Reshaping an antibody against a nuclear transport factor 2 family protein

The starting design is an antibody Fv whose heavy chain (HC) and light chain (LC) both rest on the target, a nuclear transport factor 2 family protein from Alphaproteobacteria.

Target: MTPTQKAALDQFYAGATAQDASMIRPLLTDDFTFKAPMMNFDEPDAYVAHLVGFCGYVKDSRHIAQGNHVVHVFTLVATMPDGEKELEMCDIFTFVGDKIARQELYTDSKQFPDEQAA

Starting design: VH: QVQLVQSGAEVKKPGSSVKVSCKASGGSFSSYQIHWVRQAPGQGLEWIGRIVLIFGLINYNQKFKGRATITADKSTSTAYMELSSLRSEDTAVYYCARIPFFFGGVETYWGQGTLVTVSS VL: QIQLTQSPSSLSASVGDRVTITCSASSSVGVVYWYQQKPGKAPKAWIYYTKNLYSGVPSRFSGSGSGTDYTLTISSLQPEDFATYYCQQMYLVPYTFGGGTKVEIK

Computed backbone of the complex, before any changes:
């Protein structure tokens, strides 16, 4: 993982924790996509607006990097309507230059309530 | 159902303080943001500040920095906004709004409003 | 801070008319939120993330836009749509509102 990739991901999660869209949006390409079993976003602005509504934090992070791809394996401690839950997550980030062009979340969707895929 | 019930109307003198309460029912209180918005008579909406309950993160509109204080009490599921050094231009209806979290849908709920009248 | 300018500030239209309200930001905000407020009532959440209707909002309402320029459209105005509509940005603190657009039935 390059220093530039690390700085971008650190700011991405810091912006999410601070619920600060202006920290996150500049890190994404204009054609950025988010894909997950339970939700998808083809518009970076809608994704950032949704992401900054997140209440929770990340723990037990580890990274595996190859070229422009970074795999982030972590536990998400998330606030849900029915309480706090720990969720096992795997994100694959694809970079174009110093910006994130793609985020793919791999997780067991049974860990989530009946939430609409975007 | 989620409901936000605010404290009753208040009449205040210039230079005093007011503390408006916003009691939430339903759901986990710590899973929400509480925003405070005011509306002077015949005017538009003005954002005062917000609290992200799980982190205790607070942001204020710079216009109210030093006069507005936002707090919350988990044990009573109640948020508070205190405005000090009141002036006549602070006469407004004060609203709280509850913003949902990332996995809990997108529904936003507003309190009924609290009229604060500042007059000598 | 980011200024939101709504236009027009008021309008009068007939039942069945198509109504368009604009919200222009002083810098890019990504998305906007729309609220409907009737006299003497708290605002109601109406549209989120620029174009998504909240539950219970009639399908004659739509939202669009990007960057600095956003619109709320009512395809066929109904008597119950008499209200003031506000846009809001939540990109940068303070989370400012537009000045409002009052919609009156002719």
């Amino acid at each position: 993982m390059t220093p530039t990739q690390k700085a971008a991901l650190d700011q991405f999660y810091a912006g999410a924790t601070a619920q600060d869209a202006s920290m996150i949006r500049p890190l994404l390409t204009d054609d950025f996509t988010f894909k997950a079993p339970m939700m998808n976003f083809d518009e970076p602005d809608a994704y950032v607006a949704h992401l900054v509504g997140f209440c929770g934090y990340v723990k037990d992070s580890r990274h595996i990097a190859q070229g422009n791809h970074v795999v982030h394996v972590f536990t998400l401690v998330a606030t849900m309507p029915d309480g706090e839950k720990e969720l096992e997550m795997c994100d694959i980030f694809t970079f174009v230059g110093d910006k994130i062009a793609r985020q793919e979340l791999y997780t067991d969707s049974k860990q989530f309530p009946d939430e609409q895929a975007a | 159902q989620v409901q936000l019930v605010q404290s009753g109307a208040e009449v205040k003198k210039p230079g005093s303080s007011v503390k408006v309460s916003c009691k939430a029912s339903g759901g986990s209180f710590s899973s929400y943001q509480i925003h405070w918005v005011r509306q002077a008579p015949g005017q538009g909406l003005e954002w005062i500040g917000r609290i992200v309950l799980i982190f205790g993160l607070i942001n204020y509109n710079q216009k109210f920095k030093g006069r507005a204080t936002i707090t919350a009490d988990k044990s009573t599921s109640t948020a508070y906004m205190e405005l000090s050094s009141l002036r006549s231009e602070d006469t407004a209806v004060y609203y709280c709004a509850r913003i949902p979290f990332f996995f809990g849908g997108v529904e936003t709920y507003w309190g009924q409003g609290t009229l604060v009248t500042v007059s000598s | 801070q980011i200024q939101l300018t709504q236009s027009p500030s008021s309008l009068s239209a007939s039942v069945g008319d198509r109504v368009t309200i604009t919200c222009s930001a002083s810098s890019s905000v990504g998305v906007v939120y729309w609220y409907q407020q009737k006299p003497g009532k708290a605002p109601k959440a109406w549209i989120y993330y620029t174009k998504n209707l909240y539950s219970g909002v009639p399908s004659r309402f739509s939202g669009s836009g990007s960057g600095t320029d956003y619109t709320l459209t009512i395809s066929s105005l109904q008597p119950e749509d008499f209200a003031t509509y506000y846009c809001q940005q939540m990109y940068l603190v303070p989370y400012t509102f537009g000045g409002g657009t009052k919609v009156e039935i002719k």

Numbering runs sequentially along each chain, not by an antibody scheme. Binder residues carry HC or LC, and unprefixed residues are the target's. All structures and binding changes here are computed predictions, unconfirmed by measurement.

In CDR-H3, HC F101, HC F102 and HC F103 cover a largely nonpolar surface including M39, F54, L76 and M80. CDR-H2 lies by Q19 and C55, while the light chain meets helical residues around A21 and A49.

Problem 1. HC F101 touches M80 and P81, and LC Y91 touches A21, S22 and R25. Does HC F101D/LC Y91L weaken or strengthen predicted binding?

Solution. It weakens it greatly, and no reliable pose emerges. Charge beside nonpolar residues may be costly, as may losing either ring. The start remains the running best.

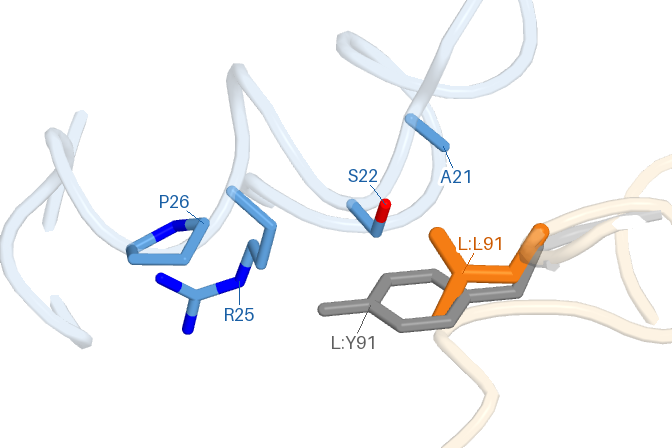
LC Y91L near A21, S22 and R25, with the old side chain gray, the new one orange and target residues blue. In every panel, a dashed line is a polar contact in that particular model; the description keeps to bonds found in a majority of the models.

Problem 2. LC Y49 rests on A49 and hydrogen-bonds to H50, while LC Y91 lies against A21, S22 and R25. Does LC Y49F/LC Y91D make a better binder?

Solution. No, a far worse one is predicted, with uncertain placement. Phenylalanine lacks the bonding hydroxyl and aspartate the broad ring, and either loss could matter.

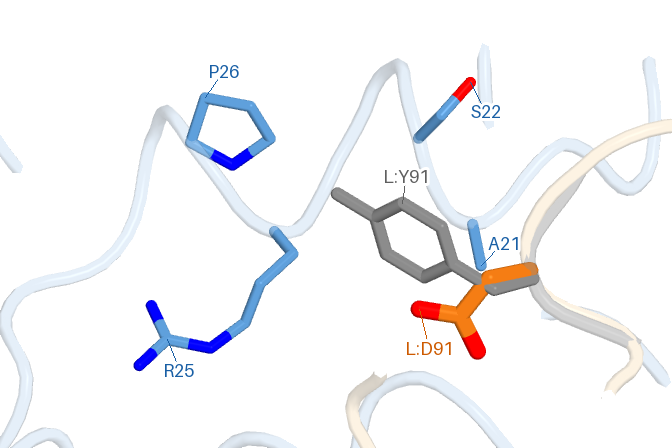
LC Y91D with A21, S22 and R25.

Problem 3. HC F102 contacts M39, H50, L51 and F54, its backbone bonding to H50 and G53. HC G104 grazes P81. Would you say HC F102D/HC G104A loosens or tightens the grip?

Solution. It loosens the predicted grip sharply, leaving no dependable pose. Aspartate probably suits this greasy patch poorly, and alanine may restrict the loop.

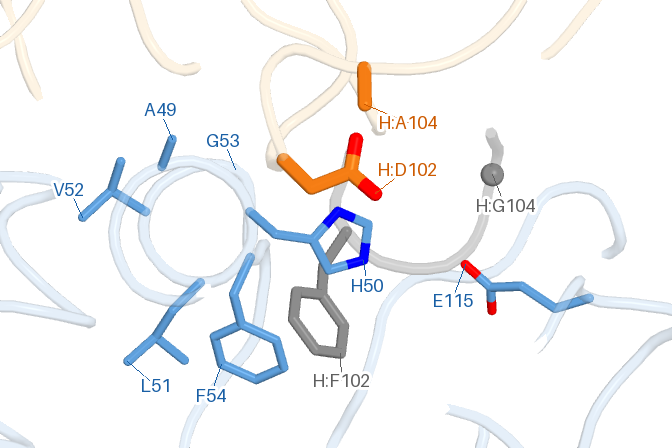
HC F102D/HC G104A with H50, L51, G53 and F54.

Problem 4. HC S31 touches T79, and HC F103 nestles among F54, L76, A78, M80 and F112. Does HC S31W/HC F103A weaken or strengthen binding?

Solution. Predicted binding weakens greatly, and the pose is unresolved. Alanine would leave the hydrophobic cluster unfilled, though the bulky tryptophan may contribute.

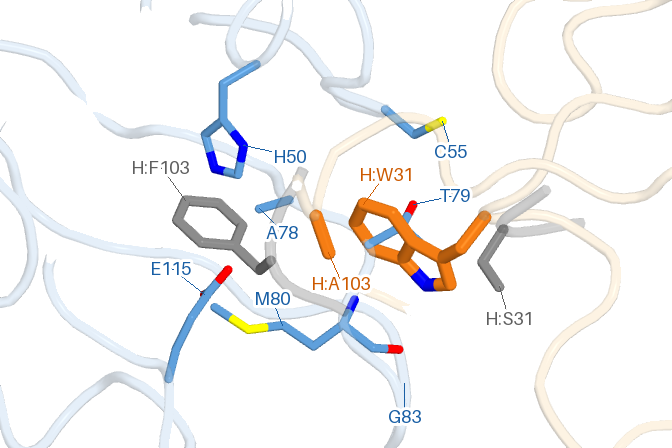
HC S31W/HC F103A with A78, T79 and M80.

Problem 5. HC L57 leans on A18, and HC F103 fills the cluster around F54. Does HC L57N/HC F103T improve the binder?

Solution. No, it is predicted to be much worse and cannot be placed with confidence. Both substitutions trade nonpolar surface for polar groups, which are likely costly to bury.

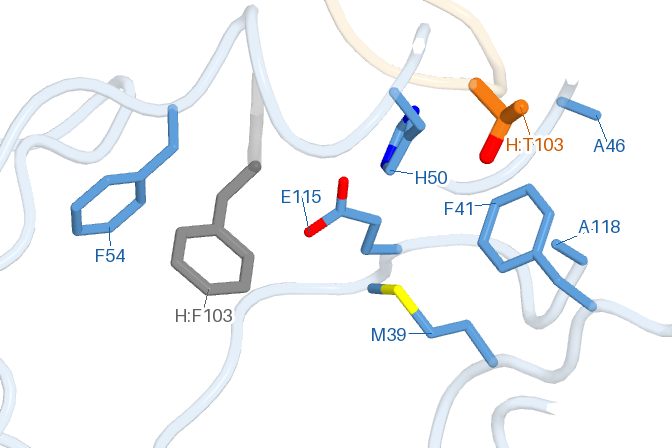
HC F103T with M39, H50 and F54.

Problem 6. HC S31 meets T79, and HC F103 meets F54, L76 and their neighbours. Could you tell whether HC S31L/HC F103M weakens or strengthens the grip?

Solution. It weakens the modelled grip severely, with no settled pose. Flexible methionine may be a poor stand-in for a flat ring, but the leucine's effect cannot be separated.

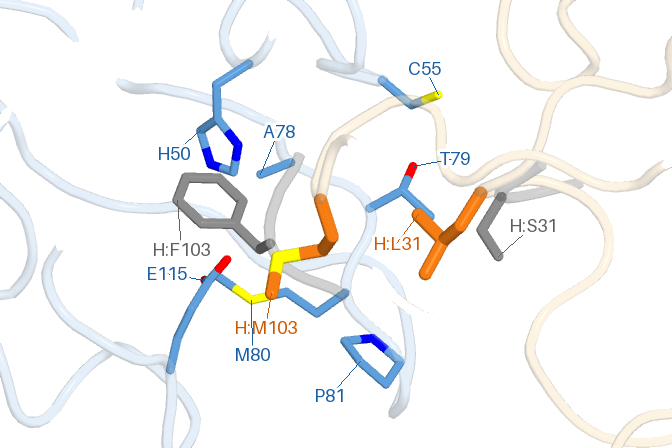
HC S31L/HC F103M with A78, T79 and M80.

Problem 7. HC G104 only brushes P81, as LC Y33 does A49. Does HC G104N/LC Y33N weaken or strengthen binding?

Solution. Computed binding weakens greatly, and no trustworthy pose is found. Such faint contacts do not explain this; perhaps these residues support loop shape.

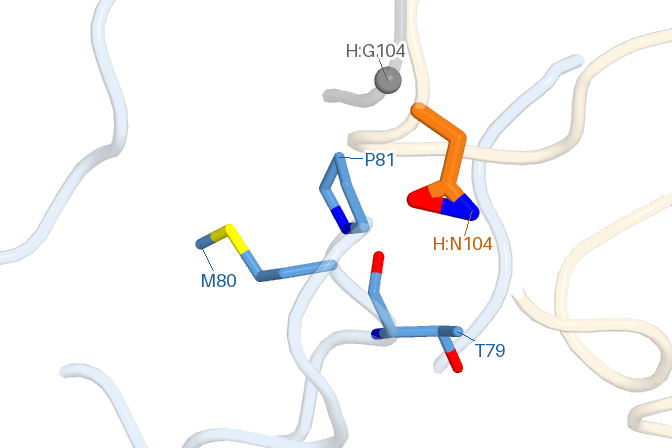
HC G104N with T79, M80 and P81.

Problem 8. HC F102 lies on M39, H50 and L51, HC F103 reaches L76 and F112, and both touch F54. Does HC F102T/HC F103Y make a better binder?

Solution. No, the prediction is far worse and the placement doubtful. Threonine removes a ring and tyrosine brings a hydroxyl to nonpolar surroundings, so either may disturb packing.

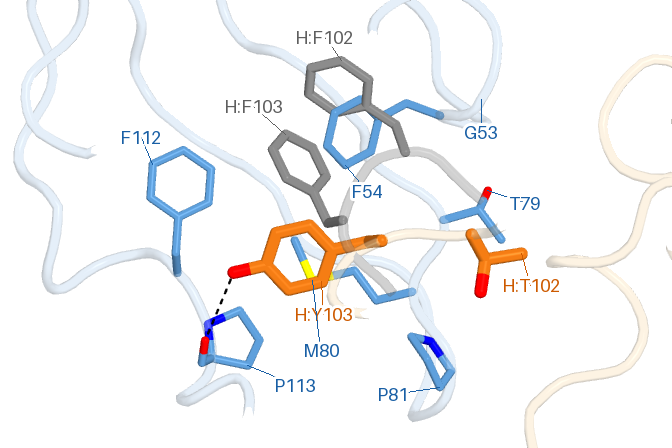
HC F102T/HC F103Y with F54, M80 and F112.

Problem 9. HC S31 touches T79, while LC Y49 covers A49 and bonds to H50. Would you expect HC S31D/LC Y49R to loosen or tighten the grip?

Solution. The predicted grip is far looser, without a credible pose. The new charges may lack partners, and arginine may not reproduce the ring's fit against H50.

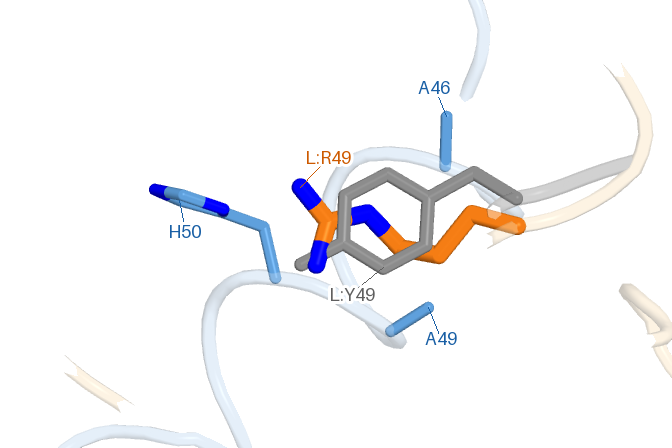
LC Y49R with A46, A49 and H50.

Problem 10. HC S31 rests on T79, and HC P100 scarcely reaches G53. Does HC S31N/HC P100L weaken or strengthen binding?

Solution. It strengthens predicted binding greatly and becomes the running best. HC N31 hydrogen-bonds to T79 and E84, and both new residues pack against T79. The pose shifts: HC Q33 gains a bond to the G53 backbone, HC I54 reaches Y57 and HC L57 meets Q19, while HC F101 leaves M80 and P81 and HC F102 stops packing against H50.

Asparagine's amide reaches farther than serine's hydroxyl, and leucine adds nonpolar surface while lifting proline's backbone constraint. Both plausibly help, but this step isolates neither.

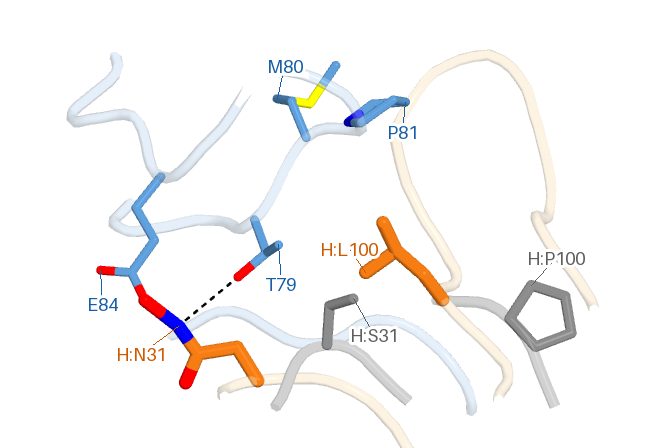
HC S31N/HC P100L with T79, M80, P81 and E84.

Problem 11. HC I54 now touches C55 and Y57, whereas HC G105 has no lasting target contact. Does HC I54V/HC G105A make a better binder?

Solution. Yes, it is predicted to, and both substitutions join the running best. HC V54 keeps only C55, HC A105 still makes no steady contact, and HC F103 loses a contact with the target's L105. The contacts do not explain the gain, though alanine might steady CDR-H3.

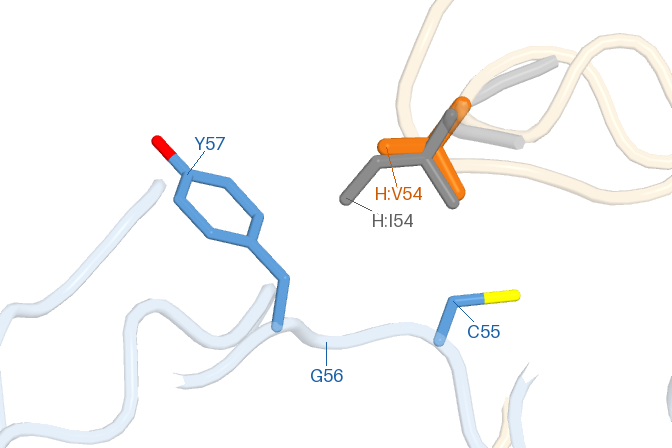
HC I54V with C55, G56 and Y57.

Problem 12. HC F55 covers T17, Q19 and G56, and HC F101 sits on G53. Could you say whether HC F55L/HC F101Y weakens or strengthens the grip?

Solution. It weakens the computed grip greatly, so the running best stands. HC L55 touches T17 and A18, HC Y101 stays on G53, and HC F102 gains P113. However, HC R50 loses its packing and hydrogen bond with Q19, and HC Q33 its bond to G53. Disruption of this polar network is a likely cause.

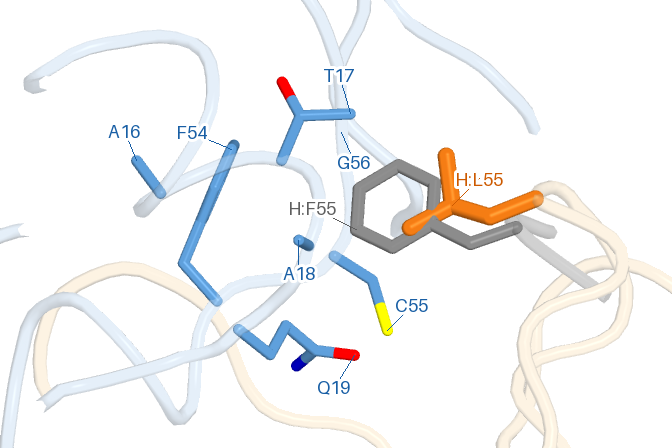
HC F55L with T17, A18, Q19 and G56.

Problem 13. LC G30 skims E43, D45 and A46. LC Y91 now contacts A21, V48, A49 and D45, hydrogen-bonding to the last. Does LC G30Y/LC Y91F weaken or strengthen binding?

Solution. Predicted binding weakens sharply, and the pair is dropped. In a shifted pose, LC Y30 lies on R25 and D45, and LC F91 on A21, S22 and R25, without the hydroxyl that held D45. HC R50 trades its Q19 contacts for a bond to that residue's backbone, and HC Q33 releases G53. New contacts, including a bond from the HC F102 backbone to H50, apparently cannot compensate.

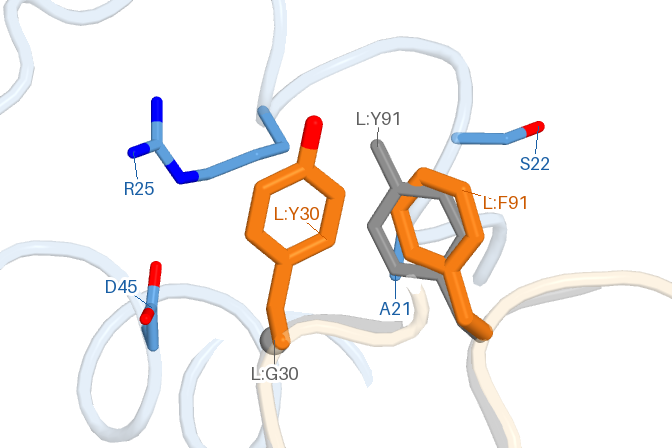
LC G30Y/LC Y91F with A21, S22, R25 and D45.

Problem 14. HC Q33 bonds to Q19 and the G53 backbone, and HC F102 now touches P81 and Q116. Does HC Q33L/HC F102W improve the binder?

Solution. No, a far worse one is predicted. HC L33 meets C55 and HC W102 meets M80 and P113, while HC V54 loses C55 and both HC F55 and HC L57 lose Q19. Leucine's side chain cannot hydrogen-bond, which may unseat nearby CDR-H2, though tryptophan's bulk could also contribute.

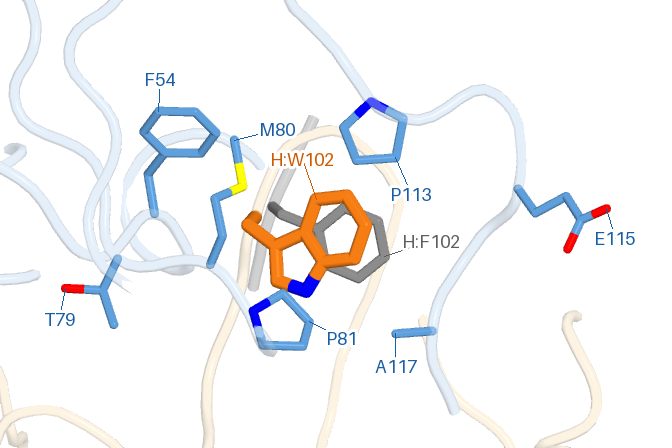
HC F102W with M80, P81 and P113.

Problem 15. HC G104 lightly touches M39 and H50, and LC G30 lies at the edge of E43, D45 and A46. Would you say HC G104F/LC G30E loosens or tightens the grip?

Solution. It loosens the expected grip drastically, and no convincing pose remains. Glutamate may be repelled by E43 and D45, and phenylalanine may not fit where glycine did.

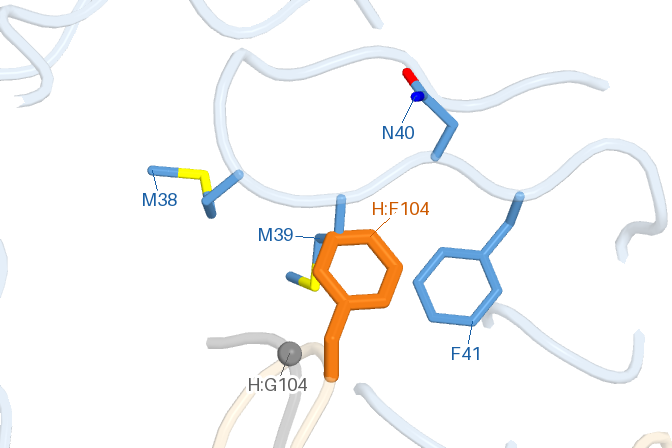
HC G104F with M38, M39, N40 and F41.

The overall best comes from step 11. It carries HC S31N/HC I54V/HC P100L/HC G105A, has a confidently modelled interface, and is predicted to bind far better than the start.

Final design: VH: QVQLVQSGAEVKKPGSSVKVSCKASGGSFSNYQIHWVRQAPGQGLEWIGRIVLVFGLINYNQKFKGRATITADKSTSTAYMELSSLRSEDTAVYYCARILFFFGAVETYWGQGTLVTVSS VL: QIQLTQSPSSLSASVGDRVTITCSASSSVGVVYWYQQKPGKAPKAWIYYTKNLYSGVPSRFSGSGSGTDYTLTISSLQPEDFATYYCQQMYLVPYTFGGGTKVEIK

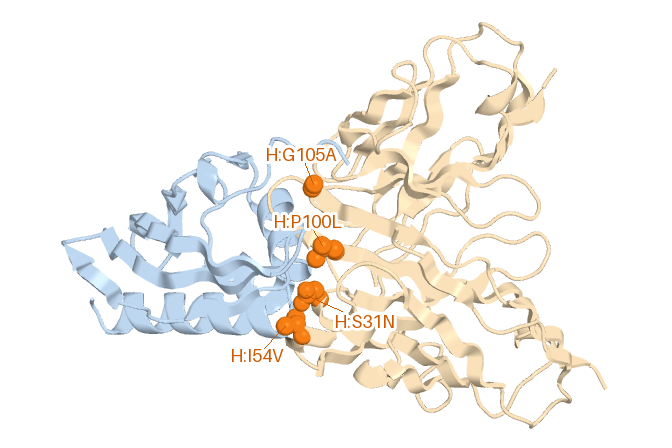
The whole final complex, with the target pale blue, the binder pale orange and side chains that differ from the start as orange spheres.

The predictions favor a hydrophobic anchor surrounded by hydrogen bonds, although substitutions always came in pairs, so each position's preference is an inference. The anchor is HC F103, set among M38, M39, F54, L76, M80, L87, M89 and F112. Beside it they favor phenylalanines at HC 101 and HC 102, leucine at HC 100 against T79, and alanine at HC 105. In CDR-H2 they favor compact HC V54 on C55 and aromatic HC F55 over Q19.

The favored polar partners are HC N31 for T79, HC Q33 for Q19 and G53, HC R50 for Q19, LC Y49 for H50, and LC S28 and LC Y91 for D45. The predictions argue against replacing the CDR-H3 phenylalanines, even with similar residues, enlarging HC G104 or LC G30, putting charge against nonpolar patches, and removing the groups that make these hydrogen bonds.